Fitting a minibinder to the helices of a DUF86 protein

A binder at this site has to cover a long strip of nonpolar side chains while accommodating the acids and bases along its edges. Burying hydrocarbon is generally favorable and burying an unpaired charge is costly, so both the shape and the polarity of each side chain are at issue. The target is a DUF86 domain-containing protein from a Caldilineaceae bacterium, possibly a single domain of it.

Target sequence: MSDIVAELEDVAEFCDELAMQIKKGNALHPDDVAAERLYAIDVIDTLRRMERHVLSAYRLALEIALREQS

The starting design is an 88-residue minibinder that meets the target mainly through its first and third helices.

Starting sequence: MSEEEELSEEEIEEEGEEKSINILEKMRDAVRKIIEGKDEGGAKEFLKLIEIIIKNLEGSKKIHNQVIVEYLKRIRELLKDLIELLEQ

The predicted pose of the binder on its target:
Amino acid sequence: MSDIVAELEDVAEFCDELAMQIKKGNALHPDDVAAERLYAIDVIDTLRRMERHVLSAYRLALEIALREQS
Amino acid sequence: MSEEEELSEEEIEEEGEEKSINILEKMRDAVRKIIEGKDEGGAKEFLKLIEIIIKNLEGSKKIHNQVIVEYLKRIRELLKDLIELLEQ
Repeated sequence: MSDIVAELEDVAEFCDELAMQIKKGNALHPDDVAAERLYAIDVIDTLRRMERHVLSAYRLALEIALREQS
Repeated sequence: MSEEEELSEEEIEEEGEEKSINILEKMRDAVRKIIEGKDEGGAKEFLKLIEIIIKNLEGSKKIHNQVIVEYLKRIRELLKDLIELLEQ
């Protein structure tokens, strides 16, 4: 249970990070191709990390549920 | 009044991004409710907020918004499964 809480705490932090990244992307010069590429990479990395934490929380919850069934 | 100005594609996408920032802050708060043991409100609220972001951005032609939508749809499905387990 505490491990699930730790994963969800990371999800909450990534929500804040994604919001800041969208603000940053909104401020980019459209002609700055290098900045646009770095922005897209950062957004993808944040989303992949968020997905991994949600998946880990799900696997932990599933493990607990399966042990209780048996 | 003829105040119905069609937004450019860029203006439509910027509006959707701004709405999504506000929703992401609410998603953070919803996750905090789950952590605090207020499970009925937080998990369902988080799922609803993800759906709103997806709808706000899925018509976007910007690559980064399409990436956001793609990953949020994957996260949405995982969260549905997680919520079902937590409600047992």

All structures and binding outcomes here are computed estimates, and none has been measured. Every change is made in the binder, and each design is built from and compared with the best design so far.

1. Is p.Ile63Phe worth synthesizing if the goal is tighter binding? Probably not; predicted binding looks unchanged. Ile63, in the binder's third helix, has no lasting contact with the target. The larger phenylalanine reaches target Ala40, and neighboring binder His64 gains a hydrogen bond to target Glu36, but these additions seem to count for little. The starting design stays.

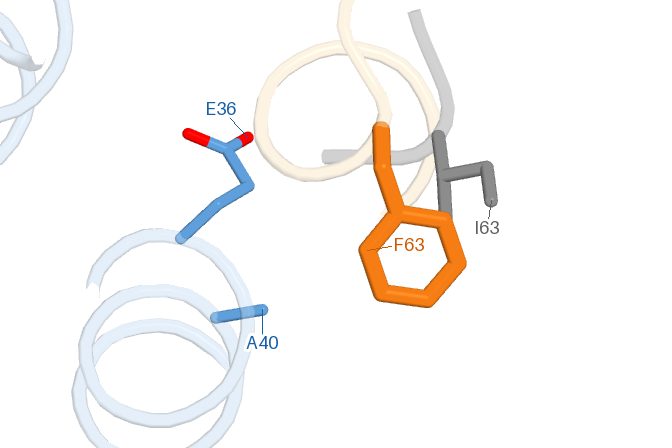
The p.Ile63Phe change near target Glu36 and Ala40, with the old side chain gray, the new one orange and target residues blue. These views use one predicted model apiece and draw its polar contacts as dashes; some don't hold up in repeat predictions, and the text doesn't count them.

2. What is the call on p.Glu13Asp + p.Glu14Lys: keep, cut, or indifferent? Keep; predicted binding improves. Neither of these first-helix glutamates holds a steady contact, and Asp13 makes none either. Lys14, however, donates a hydrogen bond to the backbone of target Asn26. That bond may help, as may shedding negative charge opposite an acid-rich target, but the changes are not tested separately. Both go forward.

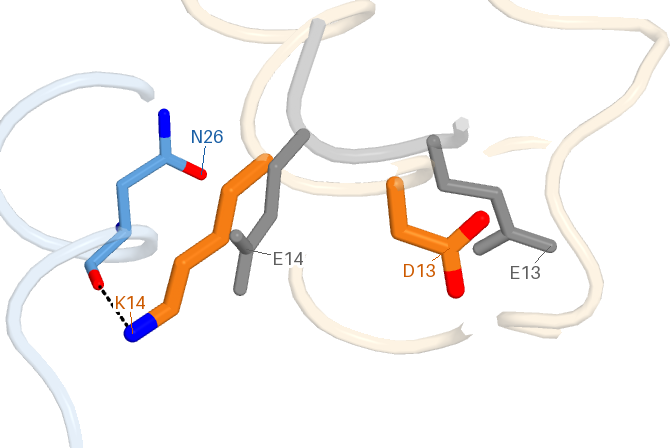
The p.Glu13Asp + p.Glu14Lys changes, shown with target Asn26.

3. Would p.Arg28Glu + p.Asp81Tyr + p.Leu85Met bind any differently from the best design so far? Yes, more weakly, according to the prediction. Binder Arg28, in the first helix, forms a salt bridge with target Asp16, and glutamate turns that attraction into a close approach of like charges. In the third helix, Tyr81 still meets target Tyr58, and Met85 keeps leucine's partners, target Tyr58, Ala61 and Leu62. The charge reversal is the likeliest cause, though it is not isolated. All three changes are dropped.

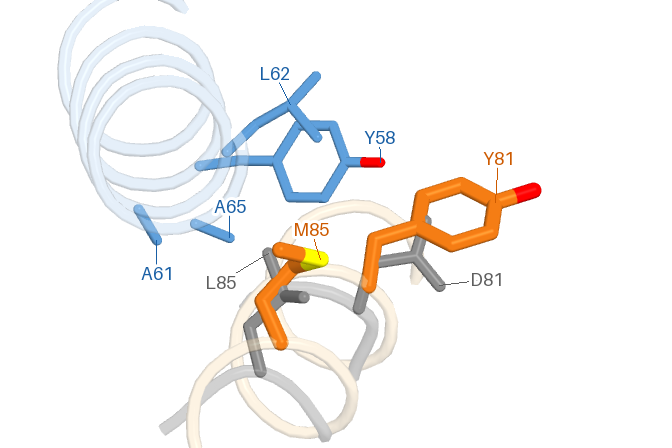
The p.Asp81Tyr and p.Leu85Met changes beside target Tyr58, Ala61, Leu62 and Ala65.

4. Does binding get worse or better with p.Tyr71Arg + p.Ile75Val? Much worse, by the prediction. Midway along the third helix, binder Tyr71 lies against target Ile44, Leu47 and Arg48, while Ile75 meets target Met50 and Glu51. The new design cannot be placed reliably on the target, so its contacts are unknown. Arginine would bring positive charge to a largely nonpolar patch beside target Arg48, and valine would fill less space; either could hurt. Neither is kept.

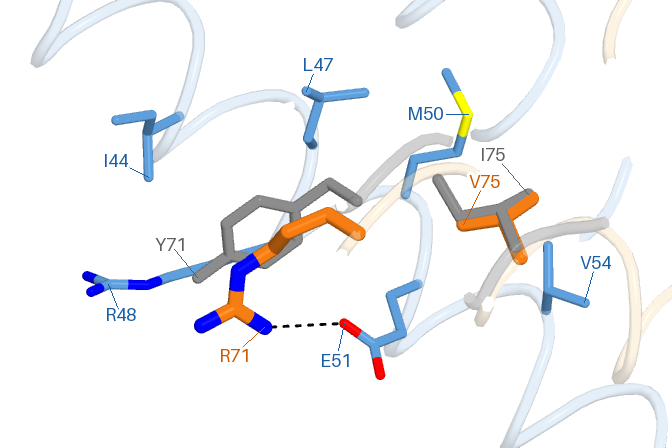
The p.Tyr71Arg + p.Ile75Val changes with target Ile44, Leu47, Arg48, Met50, Glu51 and Val54.

5. For someone seeking tighter binding, is p.Tyr71Ile worth making? Yes, likely worth it; binding is predicted to strengthen. Where tyrosine spreads over target Ile44, Leu47 and Arg48, isoleucine touches only Leu47, and some contacts elsewhere lapse too. The contacts alone therefore do not explain the gain. A compact nonpolar side chain may let the helices settle together more comfortably than a bulky ring does. This becomes the best design so far.

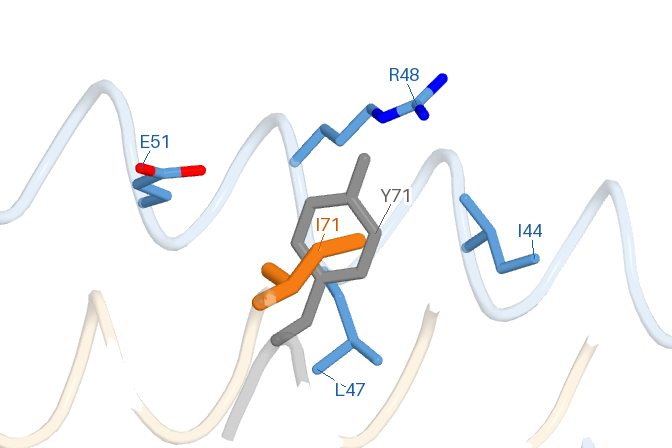
The p.Tyr71Ile change facing target Ile44, Leu47, Arg48 and Glu51.

6. Keep, cut, or indifferent on p.Ile71Arg + p.Leu82Met + p.Leu85Glu? Cut; predicted binding worsens sharply. Binder Ile71 rests against target Leu47, Leu82 against target Ala57 and Tyr58, and Leu85 against target Tyr58, Ala61 and Leu62. No dependable arrangement of the new complex emerges. Methionine stays nonpolar, but arginine and glutamate put charges where hydrocarbon meets the target, a plausible source of trouble. Arg71 has now accompanied two large losses, though never as the only change.

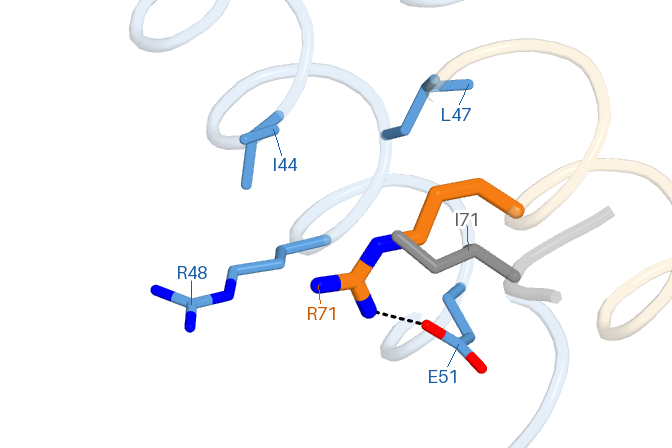
The p.Ile71Arg change with target Ile44, Leu47, Arg48 and Glu51.

7. Would p.Ile68Met make any difference to binding? Yes, the binder is predicted to hold more strongly. Methionine keeps the contacts that this third-helix isoleucine makes with target Val43 and Leu47. Nearby, binder His64 regains target Tyr39, and Ile71 reaches target Glu51. With the partners of position 68 unchanged, the inference is that an unbranched, flexible side chain fits this hydrophobic patch better. Met68 is carried forward.

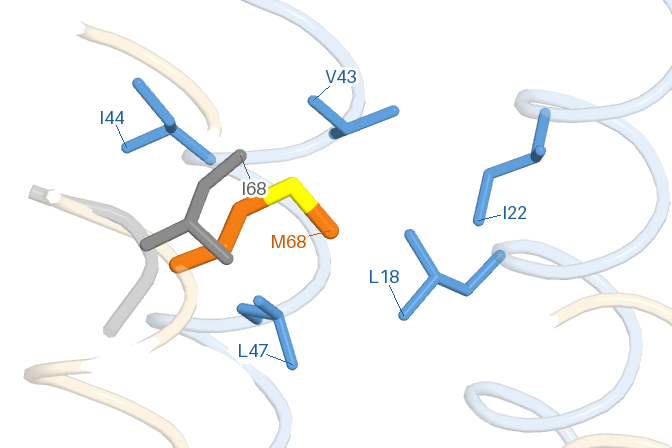
The p.Ile68Met change among target Leu18, Ile22, Val43, Ile44 and Leu47.

8. Is binding better or worse with p.Glu10Gln + p.Ile35Gln + p.Leu85Phe? Far worse, the prediction says. Binder Glu10 touches target Pro30 in a loop, Ile35 covers target Val5, Leu8 and Glu9, and Leu85 sits among target Tyr58, Ala61 and Leu62. The altered binder has no trustworthy modelled position. Glutamine at 35 may be too polar, or phenylalanine at 85 too bulky, but the effects cannot be separated. The set is discarded.

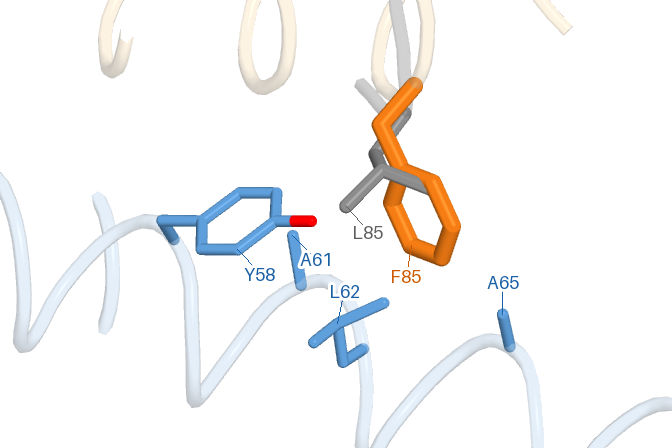
The p.Leu85Phe change with target Tyr58, Ala61, Leu62 and Ala65.

9. Does p.Glu10Asp + p.Leu24Met + p.Leu78Tyr merit synthesis as a route to tighter binding? No, it is predicted to bind worse. The shorter Asp10 loses target Pro30, while Met24 keeps leucine's contacts with target Leu18 and Ala19. In the third helix, Leu78 lies against target Val54 and Leu55; tyrosine keeps Leu55 but trades Val54 for Glu51. Giving up a nonpolar partner there could account for the loss, although the other changes may contribute. None is retained.

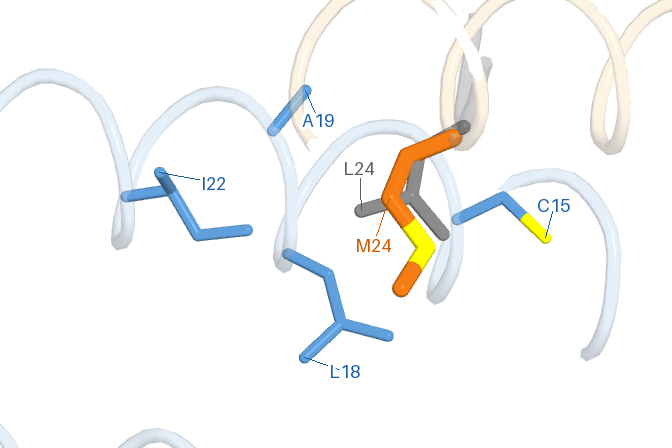
The p.Leu24Met change opposite target Cys15, Leu18, Ala19 and Ile22.

10. What is the verdict on p.Glu10Lys + p.Glu17Gln + p.Arg74Leu: keep, cut, or indifferent? Cut; computed binding weakens. Binder Lys10 loses target Pro30, and Gln17 touches target Ile22 in place of glutamate's hydrogen bond to target Tyr39. Leu74 still touches target Glu51 but cannot form arginine's salt bridge. Removing Arg74 also takes a like charge away from target Arg48, yet the lost polar pairings seem to outweigh any relief.

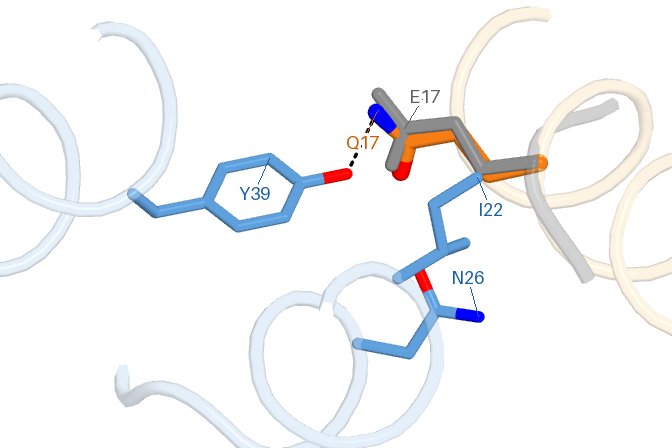
The p.Glu17Gln change near target Ile22, Asn26 and Tyr39.

11. Would p.Ile35Lys leave the binder holding the target any differently? Yes, more weakly in the prediction. Lysine forms a salt bridge with target Glu9 but gives up isoleucine's contacts with target Val5 and Leu8, and binder Val31 loses Leu8 as well. Because this change comes alone, it suggests that covering the nonpolar patch is worth more than an ion pair at its edge. Ile35 stays.

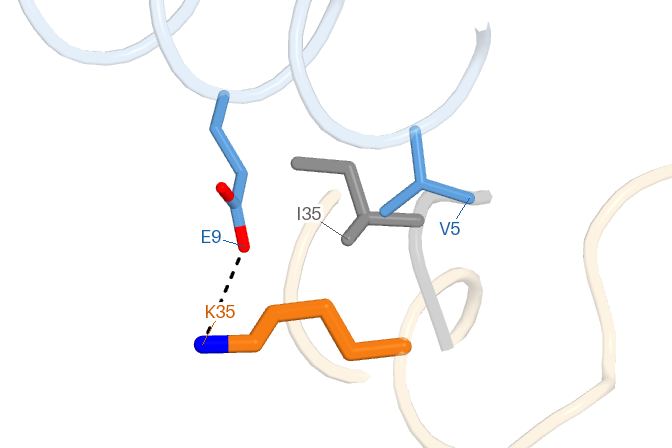
The p.Ile35Lys change with target Val5 and Glu9, the old binder superimposed on the new pose.

12. Which way does binding go with p.Glu17Arg + p.Leu85Lys, worse or better? Much worse, going by the prediction. Binder Arg17 gives up target Tyr39 but touches target Ile22, Gly25 and Asn26, hydrogen-bonds to the Gly25 backbone and forms a salt bridge with target Glu36. Lys85 keeps target Tyr58 and Leu62 but loses Ala61, and binder Met27 parts from target Cys15. A charge at the hydrophobic position 85 may cost more than the new bonds supply, though Arg17 could also be responsible. Both changes are dropped.

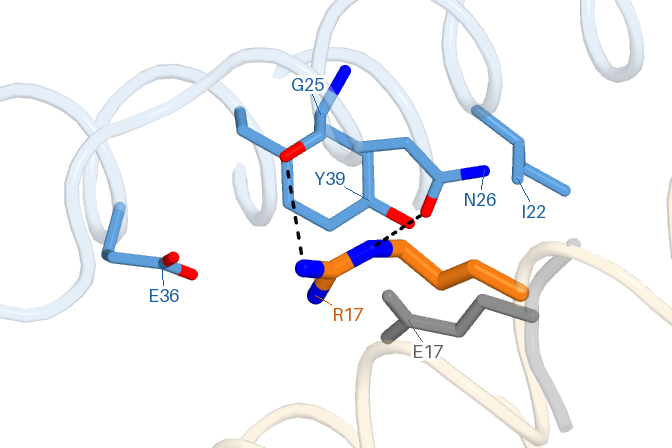
The p.Glu17Arg change with target Ile22, Gly25, Asn26, Glu36 and Tyr39.

13. If tighter binding is the aim, is p.Ile21Leu + p.Asp81Glu worth synthesizing? No, the modelled binding is weaker. Binder Leu21 keeps isoleucine's contacts with target Ile22 and Lys23 and adds Ala19, while Glu81 meets target Tyr58 as aspartate does. Elsewhere, binder Lys14 loses its hydrogen bond to target Asn26, and Arg32 loses target Ala12. The contacts give no clear reason why such conservative changes should hurt. The best design so far stands.

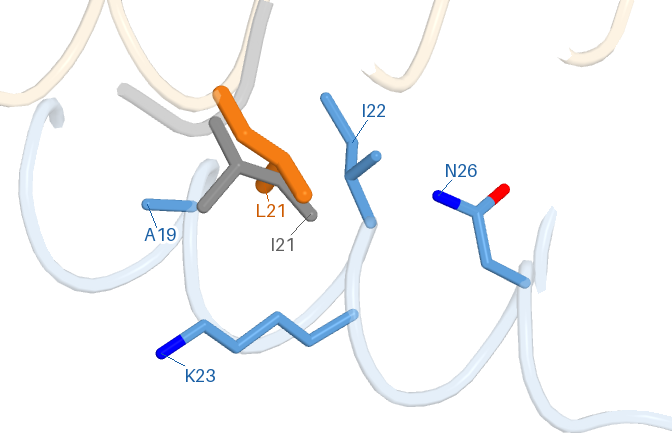
The p.Ile21Leu change beside target Ala19, Ile22, Lys23 and Asn26.

14. Keep, cut, or indifferent on p.Glu18Met? Indifferent; predicted binding is flat. Glu18, in the binder's first helix, only grazes target Asn26, and methionine makes fuller contact with it. A polar residue at the rim probably offers a nonpolar side chain little reward. Glu18 remains.

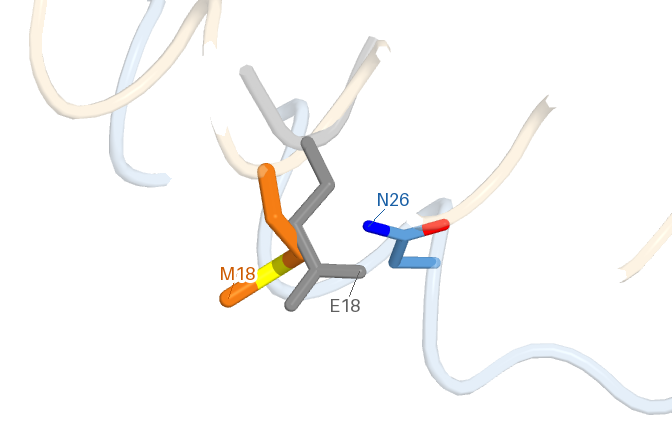
The p.Glu18Met change next to target Asn26.

15. Would p.Arg32Tyr alter how the binder holds the target? No, it is predicted to bind essentially no differently. Both side chains rest against target Ala12 from the binder's first helix. Arginine's hydrocarbon stem and tyrosine's ring may cover that small methyl group about equally well. Arg32 is retained.

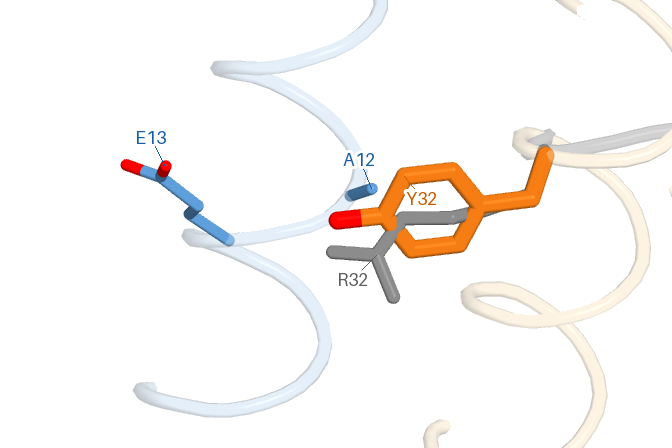
The p.Arg32Tyr change near target Ala12 and Glu13.

16. Does p.Ile63Tyr + p.His64Asp + p.Leu82Ile make binding worse or better? Far worse, as computed. Binder Tyr63, like isoleucine, makes no lasting contact, and Ile82 keeps leucine's partners, target Ala57 and Tyr58. His64 lies against target Tyr39, Ala40 and Ile44, whereas aspartate retains only Ala40. A short, charged side chain on that largely nonpolar surface is the leading suspect, though it is not tested alone. The set is dropped.

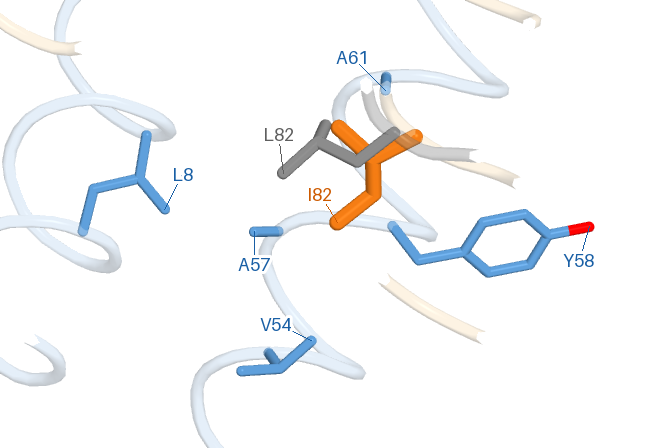
The p.Leu82Ile change with target Leu8, Val54, Ala57, Tyr58 and Ala61.

17. Is p.Glu10Asp on its own worth making for tighter binding? Probably not; computed binding looks unchanged. Aspartate loses glutamate's contact with target Pro30, and binder Lys14 loses its hydrogen bond to target Asn26, so neither interaction seems essential. This points to the changes at 24 or 78 as the source of the loss in design 9. Glu10 stays.

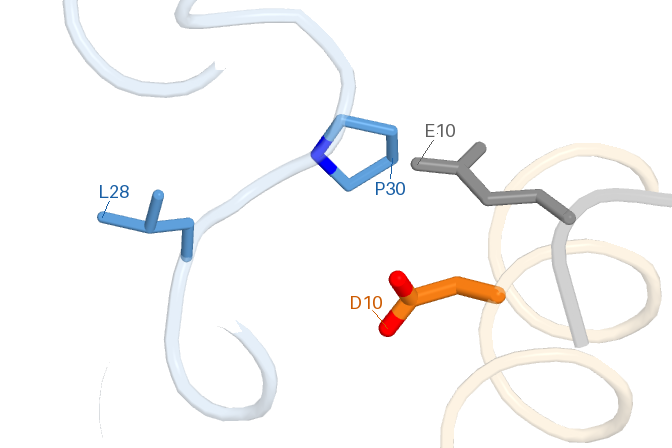
The p.Glu10Asp change near target Leu28 and Pro30.

18. What is the call on p.Glu18Leu: keep, cut, or indifferent? Indifferent; modelled binding holds level. Leucine, like glutamate, only brushes target Asn26. Together with the methionine result, this suggests that binder position 18 is too peripheral for its chemistry to matter much. The change is not carried forward.

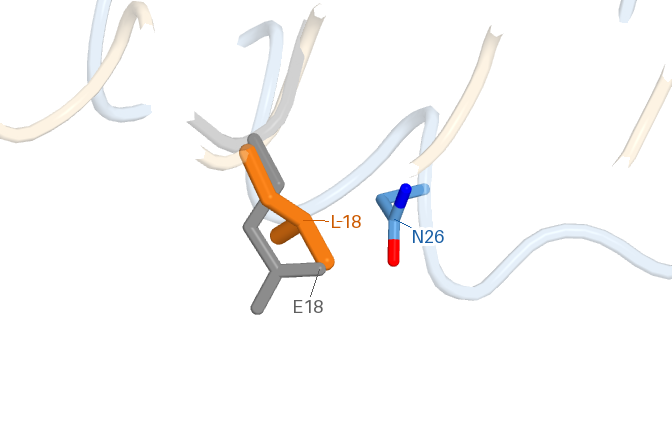
The p.Glu18Leu change beside target Asn26.

19. Would p.Ile34Phe + p.Ile53Leu + p.Leu82Ile bind any differently from the best design so far? Yes, more strongly, by the prediction. Binder Ile34 scarcely reaches target Leu8, whereas phenylalanine settles against it. Position 53, in the second helix, stays out of contact, and Ile82 keeps target Ala57 and Tyr58. Binder Met68 also gains target Leu18, and Leu78 gains target Tyr58. Fuller hydrophobic coverage is a reasonable explanation, but no single change can take the credit. All three are kept.

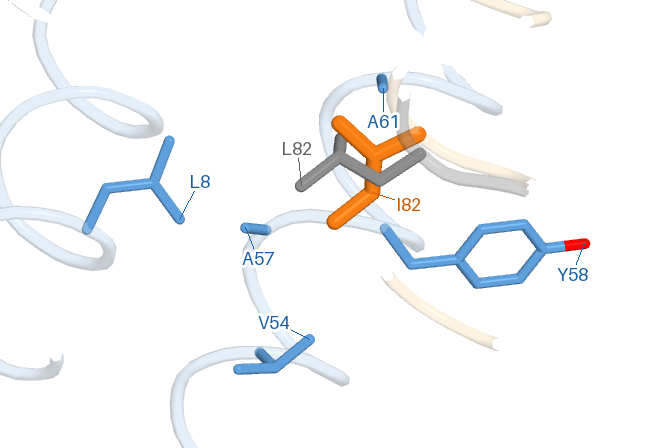
The p.Leu82Ile change among target Leu8, Val54, Ala57, Tyr58 and Ala61.

Design 19 is the best overall, with a confidently modelled interface and far stronger predicted binding than the start. It carries p.Glu13Asp + p.Glu14Lys + p.Ile34Phe + p.Ile53Leu + p.Ile68Met + p.Tyr71Ile + p.Leu82Ile.

Final sequence: MSEEEELSEEEIDKEGEEKSINILEKMRDAVRKFIEGKDEGGAKEFLKLIEILIKNLEGSKKIHNQVMVEILKRIRELLKDIIELLEQ

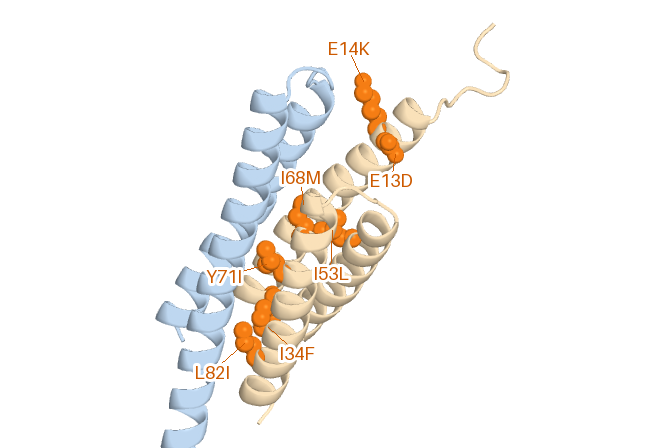
The whole final complex, with the target pale blue, the binder pale orange and side chains that differ from the start as orange spheres.

For this target, the predictions favor two well-fitted hydrophobic helical faces. On the binder's first helix, Ile21, Leu24, Met27, Val31, Phe34 and Ile35 cover the target from Val5 to Lys23. On the third, His64 meets target Tyr39, Ala40 and Ile44, followed by Met68, Ile71, Ile75, Leu78, Ile82 and Leu85 along the strip from target Val43 to Leu62. The clearest preferences, each from a single change, are flexible methionine over isoleucine at 68, compact isoleucine over tyrosine at 71, and isoleucine over lysine at 35. At the edges, the predictions favor keeping binder Arg28 paired with target Asp16 and Arg74 with target Glu51, although that evidence comes from combined changes.

The predictions disfavor trading nonpolar coverage for a salt bridge at binder position 35. Less certainly, they argue against arginine at 71, acids at 28 or 64, tyrosine at 78, and charged or bulky replacements for Leu85. Single changes at binder positions 10, 18, 32 and 63 make little predicted difference, so an added contact is not by itself a sign of a better design.